# Mutating a minibinder against a MerR family transcriptional regulator

The surface that this binder covers on its target, a MerR family transcriptional regulator, has three parts. At one end is a helix that displays arginines and a tyrosine, in the middle is a patch with several acidic side chains, and at the other end is a long helix with exposed leucines and a valine.

The target sequence is: MRIGELAERAGTTTRTLRYYESRGLLPARRAGNGYRTYDEGDLRLIEQIRTLQDFGFDLEETRPFVDCLRAGHPAGDACPASLAVYRRKLGELDALIDQLKAVRAEVGAQLTRAELEASADLPGGPEPRCELNRDAS

The starting binder, 74 residues long, is: GGIPRVSEPLRKALINLLQYINRGIIDEIEMVAWILVKDGDIDEEETRRFARRYRRAVRKLRANLRAIRRLRAQ

Co-folded model of the target and the binder:
Amino acid sequence: MRIGELAERAGTTTRTLRYYESRGLLPARRAGNGYRTYDEGDLRLIEQIRTLQDFGFDLEETRPFVDCLRAGHPAGDACPASLAVYRRKLGELDALIDQLKAVRAEVGAQLTRAELEASADLPGGPEPRCELNRDAS
Amino acid sequence: GGIPRVSEPLRKALINLLQYINRGIIDEIEMVAWILVKDGDIDEEETRRFARRYRRAVRKLRANLRAIRRLRAQ
């Protein structure tokens, strides 16, 4: 197929595909008539890149998966280099999750404290006491 | 300051999330910059479309970098 059909089927632009070629992520092949030509394998490469980017992988992080597919493996994550990228990404995500869990725990503790203080200030307490409120000091 | 003070755990989480998001924005900026400058035969309508994408991505990046700086200054 030509670049226009590849872009349409991949749901992207021909300019984006030329960029991937410039980065060595999409092979540049030409038919006997001099036009760039692509096959179903090339479509799978582009689909792999776009899927990984949708999950928050950087463009360069997709390269081991692309290389794995180009080497003839049935999946981009069949290769050790691809698994190494997964492990690094999971470590990054685990760190973010842990930080958010700490925030959640702190908010929960502040809620419990504020609820206990509101019970002690029955009735007519002016405002709930919350450390997240700037005026609660 | 414009940004309210936040707890240390929330401050760290927000900085790290903004940095994570910025990696994708930088990828977009790099691609669109290459298209606008290096790729040949781009027409006026395509130039306007990619220029709008570029400006949008740069605005997002600048806003996130300002937020990171404010969080770090606390």

The binder lays its first helix across this surface, while the following loop and the start of its second helix sit beside target Arg15. Every structure and binding outcome here is computed, not measured. Each mutant is made from the reference, meaning the best design so far, and compared with it. Residues belong to the binder unless they are identified as the target's.

1. True or false: compared with the starting design, Asp41→Lys changes predicted binding very little. False; it deteriorates sharply. Asp41 lies in the loop between the helices and hydrogen bonds to target Arg15 through its backbone. With lysine there, the binder cannot be placed reliably on the target. Lysine has the same backbone atoms, so the likely trouble is a positive charge near the target's arginines, or a change in the loop's shape.

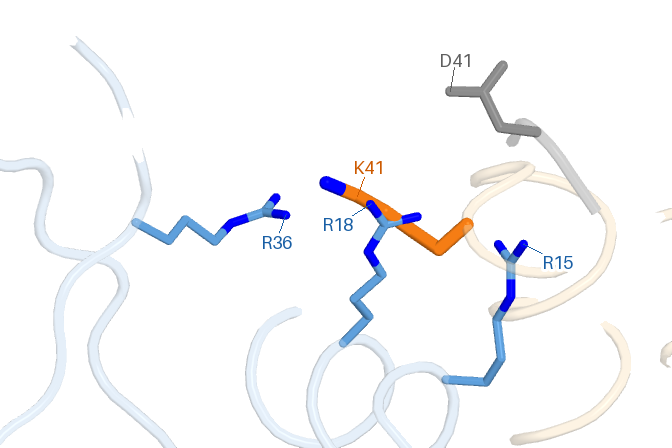
Asp41→Lys is laid onto the earlier design's pose, with the old side chain in gray, the new one in orange, and target Arg15, Arg18 and Arg36 in blue. Each close-up shows one of several predicted models, with close polar atoms joined by dashes; the discussion ignores those that don't recur across predictions.

2. Relative to the reference, would Glu30→His be expected to raise or lower binding? Neither; it would likely leave binding about the same. Glu30, in the first helix, only grazes target Tyr19, and histidine does likewise. The negative charge seems dispensable at this marginal position, but the mutation brings no gain and is not kept.

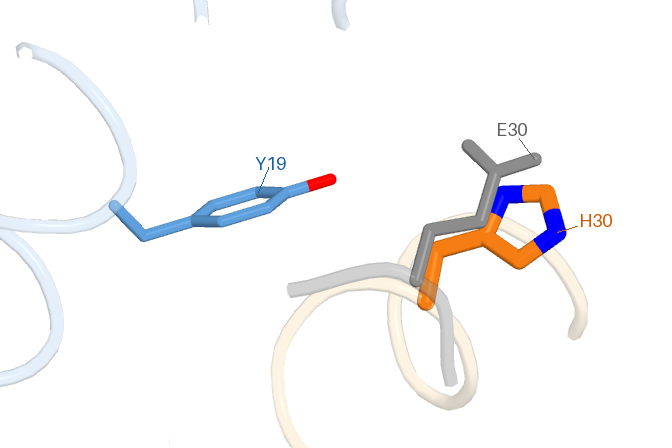
Glu30→His is shown with target Tyr19.

3. State how Asp43→Lys alters the interaction between binder and target. The predicted interaction is greatly diminished. Asp43, another loop residue, makes only glancing contact with target Arg15, yet the mutant has no dependable bound arrangement. So slight a contact hardly explains the loss. Charges act at a distance, however, and a lysine here may make the loop less welcoming to the arginine.

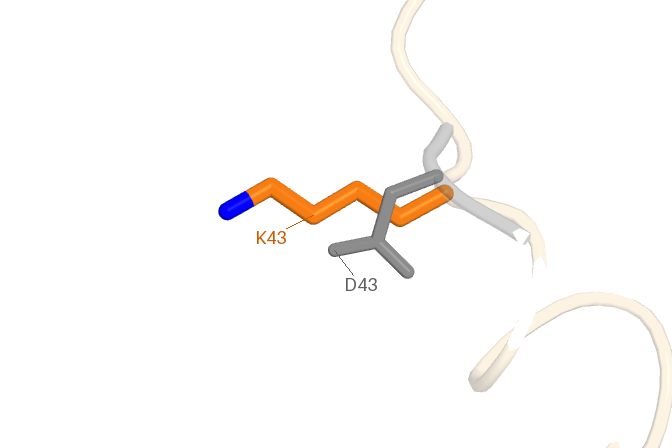
Asp43→Lys is shown with no target residue near enough to draw.

4. May I ask whether Arg23→Leu is bad news for binding? Yes, the prediction is very bad news. From the first helix, Arg23 forms salt bridges with target Asp58, Glu61 and Glu92, despite the nearby positive charge of target Lys89. With leucine, no convincing complex emerges. A short hydrocarbon side chain cannot pair with these acids, which suggests that the salt bridges help anchor the middle of the interface.

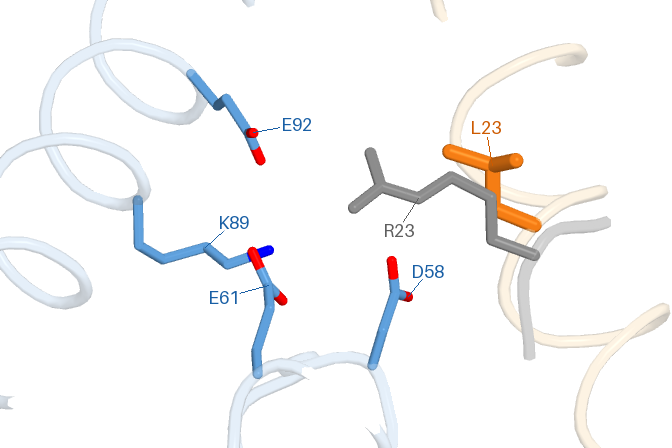
Arg23→Leu is shown with target Asp58, Glu61, Lys89 and Glu92.

5. What does Leu17→Phe do to the binder's affinity? Nothing meaningful; predicted affinity holds steady. Leu17, in the first helix, rests against target Leu96, whereas phenylalanine only brushes it. A larger hydrophobic side chain does not necessarily pack more closely, and loosening this contact appears to cost little. The reference keeps leucine.

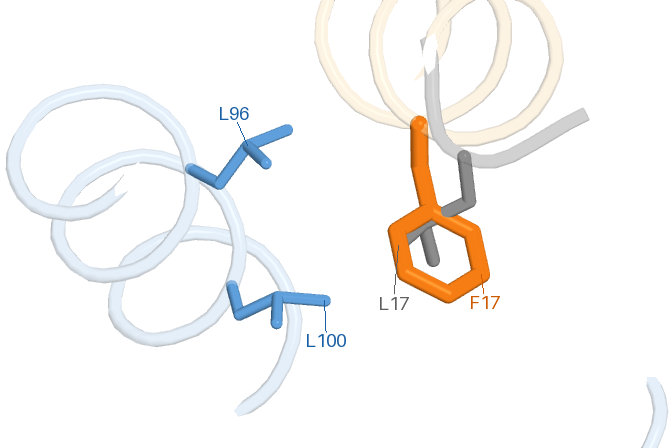
Leu17→Phe is shown with target Leu96 and Leu100.

6. True or false: compared with the reference, Arg70→Glu changes binding very little. False; predicted binding improves. Neither side chain keeps up any contact with the target from this site late in the second helix. The gains appear elsewhere, as Pro9 settles against target Ala102 and Val103, and Tyr20 against target Leu93. The charge reversal may act indirectly on how the helices sit, though the contacts do not reveal how. This mutant becomes the reference, and Glu70 is carried forward.

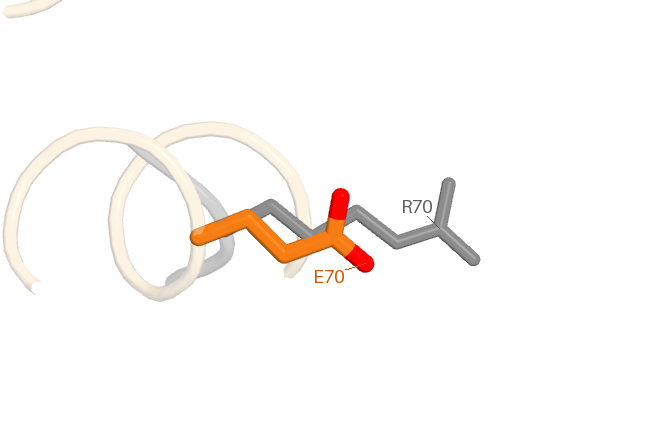
Arg70→Glu is shown with no target residue within drawing range.

7. Relative to the reference, would Glu46→Arg be expected to raise or lower binding? Lower it, most likely, and by a wide margin. Glu46 reaches from the second helix to form a salt bridge with target Arg15, while the mutant has no well-defined position on the target. The probable cause is that an attraction between opposite charges becomes a repulsion between arginines.

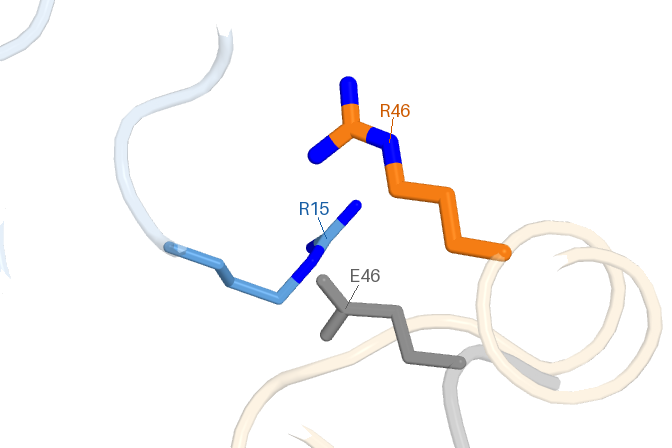
Glu46→Arg is shown with target Arg15.

8. State how Phe50→Tyr alters the interaction with the target. The modelled interaction is greatly enhanced. Phe50, in the second helix, lies against target Arg15, and tyrosine preserves that contact, while Ala13 loses its packing against target Gln99. These contacts do not account for so large a gain. Both rings can interact favorably with arginine's flat, charged end, and the added hydroxyl may suit the polar surroundings better, although no new hydrogen bond is seen. The reference now carries both Tyr50 and Glu70.

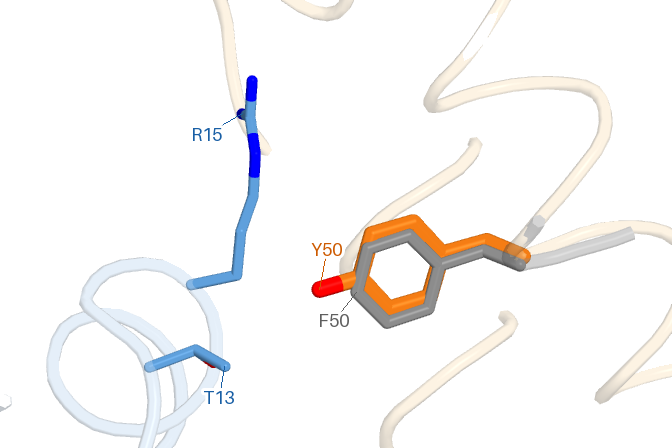
Phe50→Tyr is shown with target Thr13 and Arg15.

9. If you don't mind my asking, is Met31→Tyr bad news for binding? Yes, predicted binding is far weaker. Met31, in the first helix, nestles against target Thr16 and Tyr19. The new tyrosine still meets target Tyr19 and hydrogen bonds to target Thr16, but Tyr20, Asp27 and Asp39 lose their packing against target Gly56, Leu59 and Arg18, respectively. The rigid ring plausibly shifts a helix that flexible methionine allows to lie close, and the hydrogen bond does not appear to repay that cost.

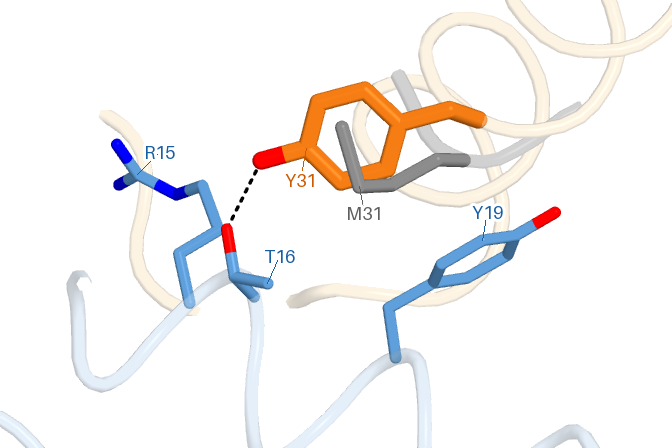
Met31→Tyr is shown with target Arg15, Thr16 and Tyr19.

10. What does Asp27→Arg do to the binder's affinity? It lowers the computed affinity substantially. Asp27, in the first helix, sits against target Asp58 despite their like charges, and it both touches target Leu59 and hydrogen bonds to that residue's backbone. Arginine gains a salt bridge to target Asp58 but gives up the contacts with target Leu59. Tyr20 also loses its packing against target Gly56, Lys89 and Leu93, although Ala13 regains target Gln99. A short side chain that can accept a backbone hydrogen bond seems to matter more here than matching charges.

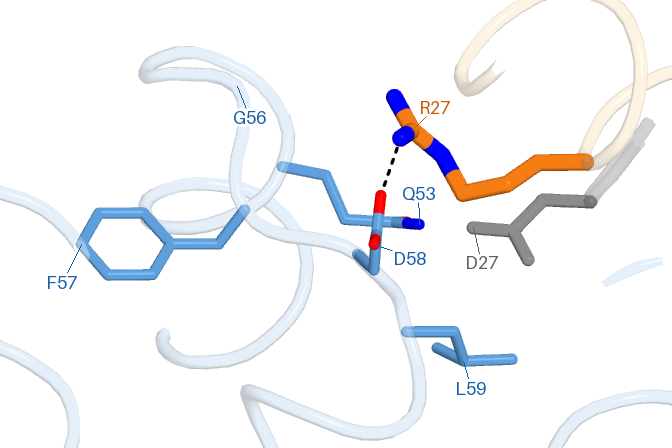
Asp27→Arg is shown with target Gln53, Gly56, Phe57, Asp58 and Leu59.

11. True or false: compared with the reference, Ile42→Tyr changes binding very little. False; predicted binding deteriorates badly. Either side chain leans on target Arg15 from the loop, so the differences show up farther away. Asn16 gains packing against target Gln99, but Tyr20 draws away from target Gly56 and Lys89, and Asp27 no longer packs against target Leu59. Fitting a larger ring beside the arginine may tilt the binder and loosen the middle of the interface.

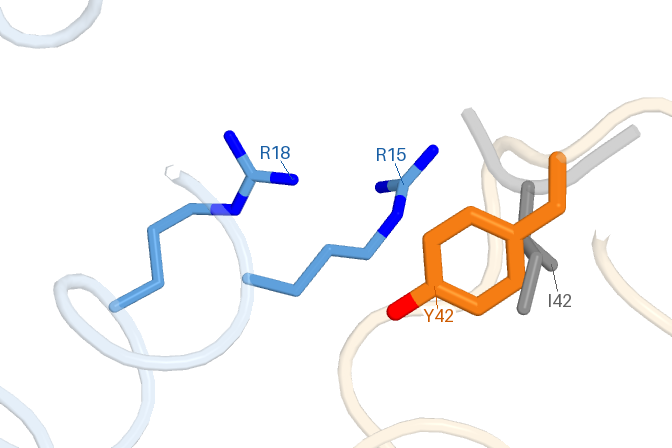
Ile42→Tyr is shown with target Arg15 and Arg18.

12. Relative to the reference, would Glu30→Met be expected to raise or lower binding? Lower it, most likely. Glutamate and methionine both just skim target Tyr19 and Arg23, and elsewhere the binder's Tyr20 loses its packing against target Gly56. Loss of the negative charge is an incomplete explanation, since histidine is tolerated here in the starting design. The contacts leave the cause unclear.

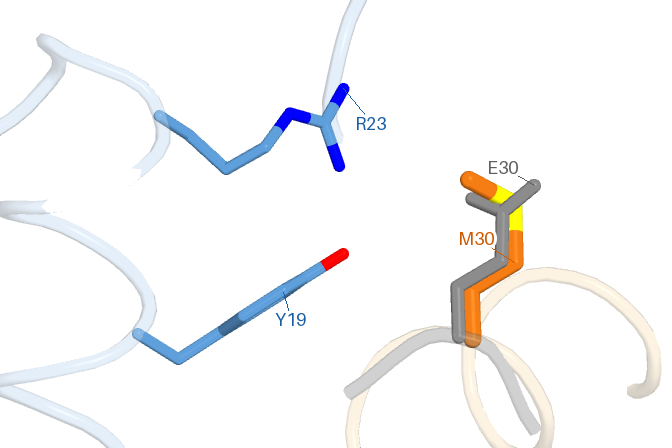
Glu30→Met is shown with the target's Tyr19 and Arg23.

13. State how Ile35→Arg alters the interaction between the two proteins. It is predicted to be severely diminished. Ile35, near the end of the first helix, provides a nonpolar surface for target Arg15 to rest on. The mutant yields no trustworthy placement, presumably because a long, positively charged side chain crowds and repels the residue that isoleucine supports.

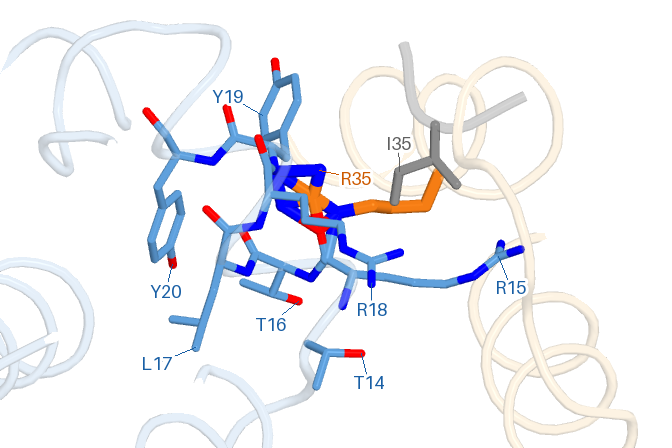
Ile35→Arg is shown with the target's stretch from Thr14 to Tyr20, including Arg15.

14. May I ask whether Glu46→Lys is bad news for binding? Yes, modelled binding is much worse. Lysine still lies against target Arg15, but the salt bridge gives way to a meeting of like charges. Gly40 loses its backbone hydrogen bond to that arginine, and Asp39 its packing against target Arg18, while Ala13 regains target Gln99. Together with the arginine mutant at this position, this suggests that a positive charge here unsettles the loop's hold on the target.

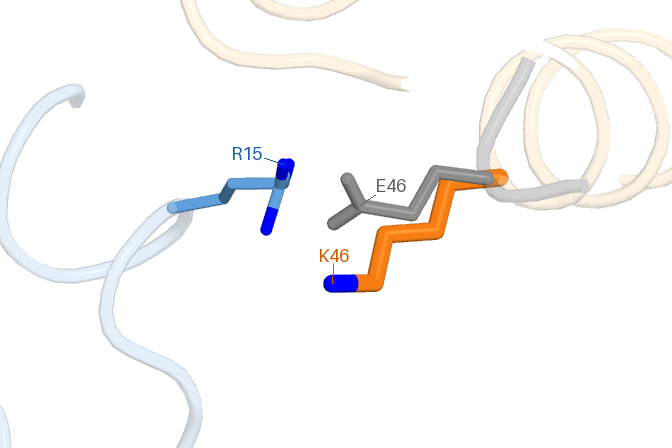
Glu46→Lys is shown with target Arg15.

15. What does Asp39→Gln do to the binder's affinity? It lowers the predicted affinity. Asp39, in the loop, forms salt bridges with target Arg15 and Arg18. Glutamine touches both and hydrogen bonds to target Arg15, including its backbone, but has no charge to pair with them. Gly40 also loses its backbone hydrogen bond to target Arg15, and Tyr20 its packing against target Gly56. Neutral hydrogen bonds appear to be only a partial substitute for a carboxylate here.

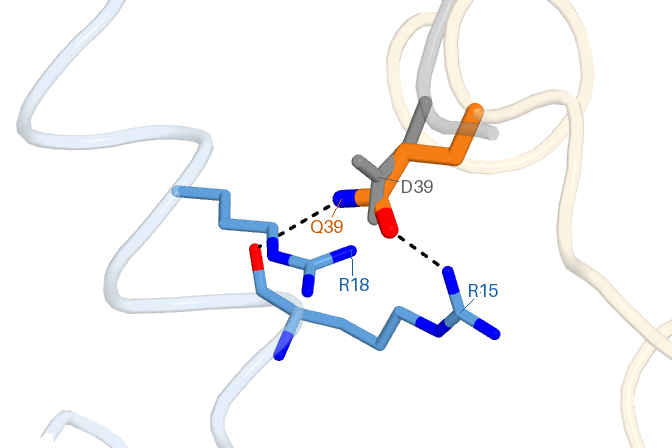
Asp39→Gln is shown with target Arg15 and Arg18.

16. True or false: compared with the reference, Tyr20→Glu changes binding very little. False; computed binding falls steeply. From the first helix, Tyr20 spreads its ring against target Gly56, Lys89 and Leu93. Glutamate loses that packing and brings a negative charge close to target Glu92, while Asp27 stops packing against target Asp58 and Leu59. The missing ring and the repulsion probably both contribute, though this mutant cannot separate them.

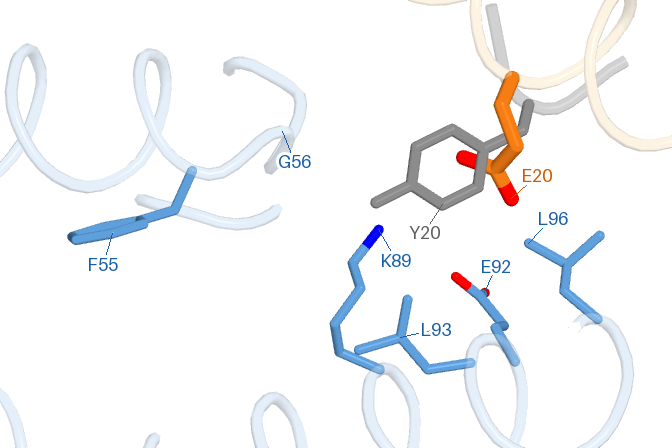
Tyr20→Glu is shown with target Phe55, Gly56, Lys89, Glu92, Leu93 and Leu96.

17. Relative to the reference, would Ala13→Leu be expected to raise or lower binding? Neither; predicted binding is essentially unchanged. Ala13, in the first helix, scarcely reaches target Leu96, Gln99 and Leu100. Leucine packs against the latter two, and Asn16 gains packing against target Gln99, while Tyr20 loses it against target Gly56. The changes may offset one another, or each may simply matter little. The reference keeps alanine.

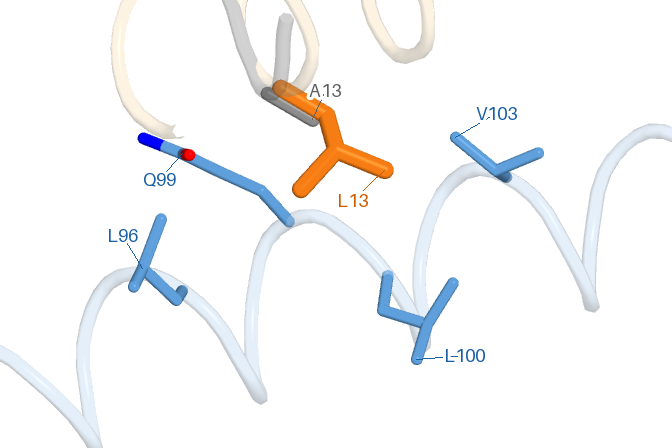
Ala13→Leu is shown with target Leu96, Gln99, Leu100 and Val103.

The best design of the series is mutant 8, which carries Phe50→Tyr and Arg70→Glu. It ranks far above the start in predicted binding, and its interface is modelled with confidence.

Its sequence is: GGIPRVSEPLRKALINLLQYINRGIIDEIEMVAWILVKDGDIDEEETRRYARRYRRAVRKLRANLRAIRELRAQ

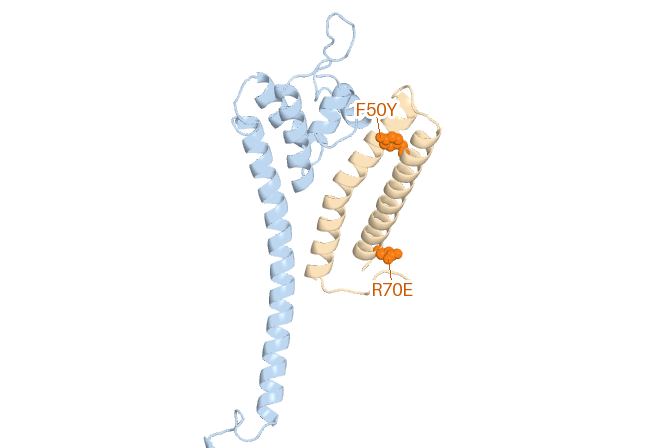
The final complex is shown with the target in pale blue, the binder in pale orange, and the mutated side chains, Tyr50 and Glu70, as orange spheres.

Around target Arg15 and Arg18, the predictions favor a binder that combines negative charge with closely fitted packing. Asp39 and Glu46 supply salt bridges, the backbone at Gly40 and Asp41 supplies hydrogen bonds, and Ile35, Ile42 and an aromatic ring at position 50 lie against target Arg15. Tyrosine is strongly preferred to phenylalanine for that ring. Positive side chains at positions 35, 41, 43 and 46 are disfavored, as are a neutral amide at 39 and a bulky tyrosine at 42.

Along the first helix, the predictions favor flexible Met31 against target Thr16 and Tyr19, short Asp27 at the backbone of target Leu59, positive Arg23 among the target's acids, and the broad ring of Tyr20. Each replacement tried at these positions is costly, even when it adds a hydrogen bond or a salt bridge. Pro9, Leu10, Asn16 and Trp34 also contact the target, but no mutant tests them. Larger hydrophobic side chains at positions 13 and 17 bring no predicted gain, and position 30 tolerates histidine but fares worse with methionine. Away from the interface, the predictions favor glutamate over arginine at position 70.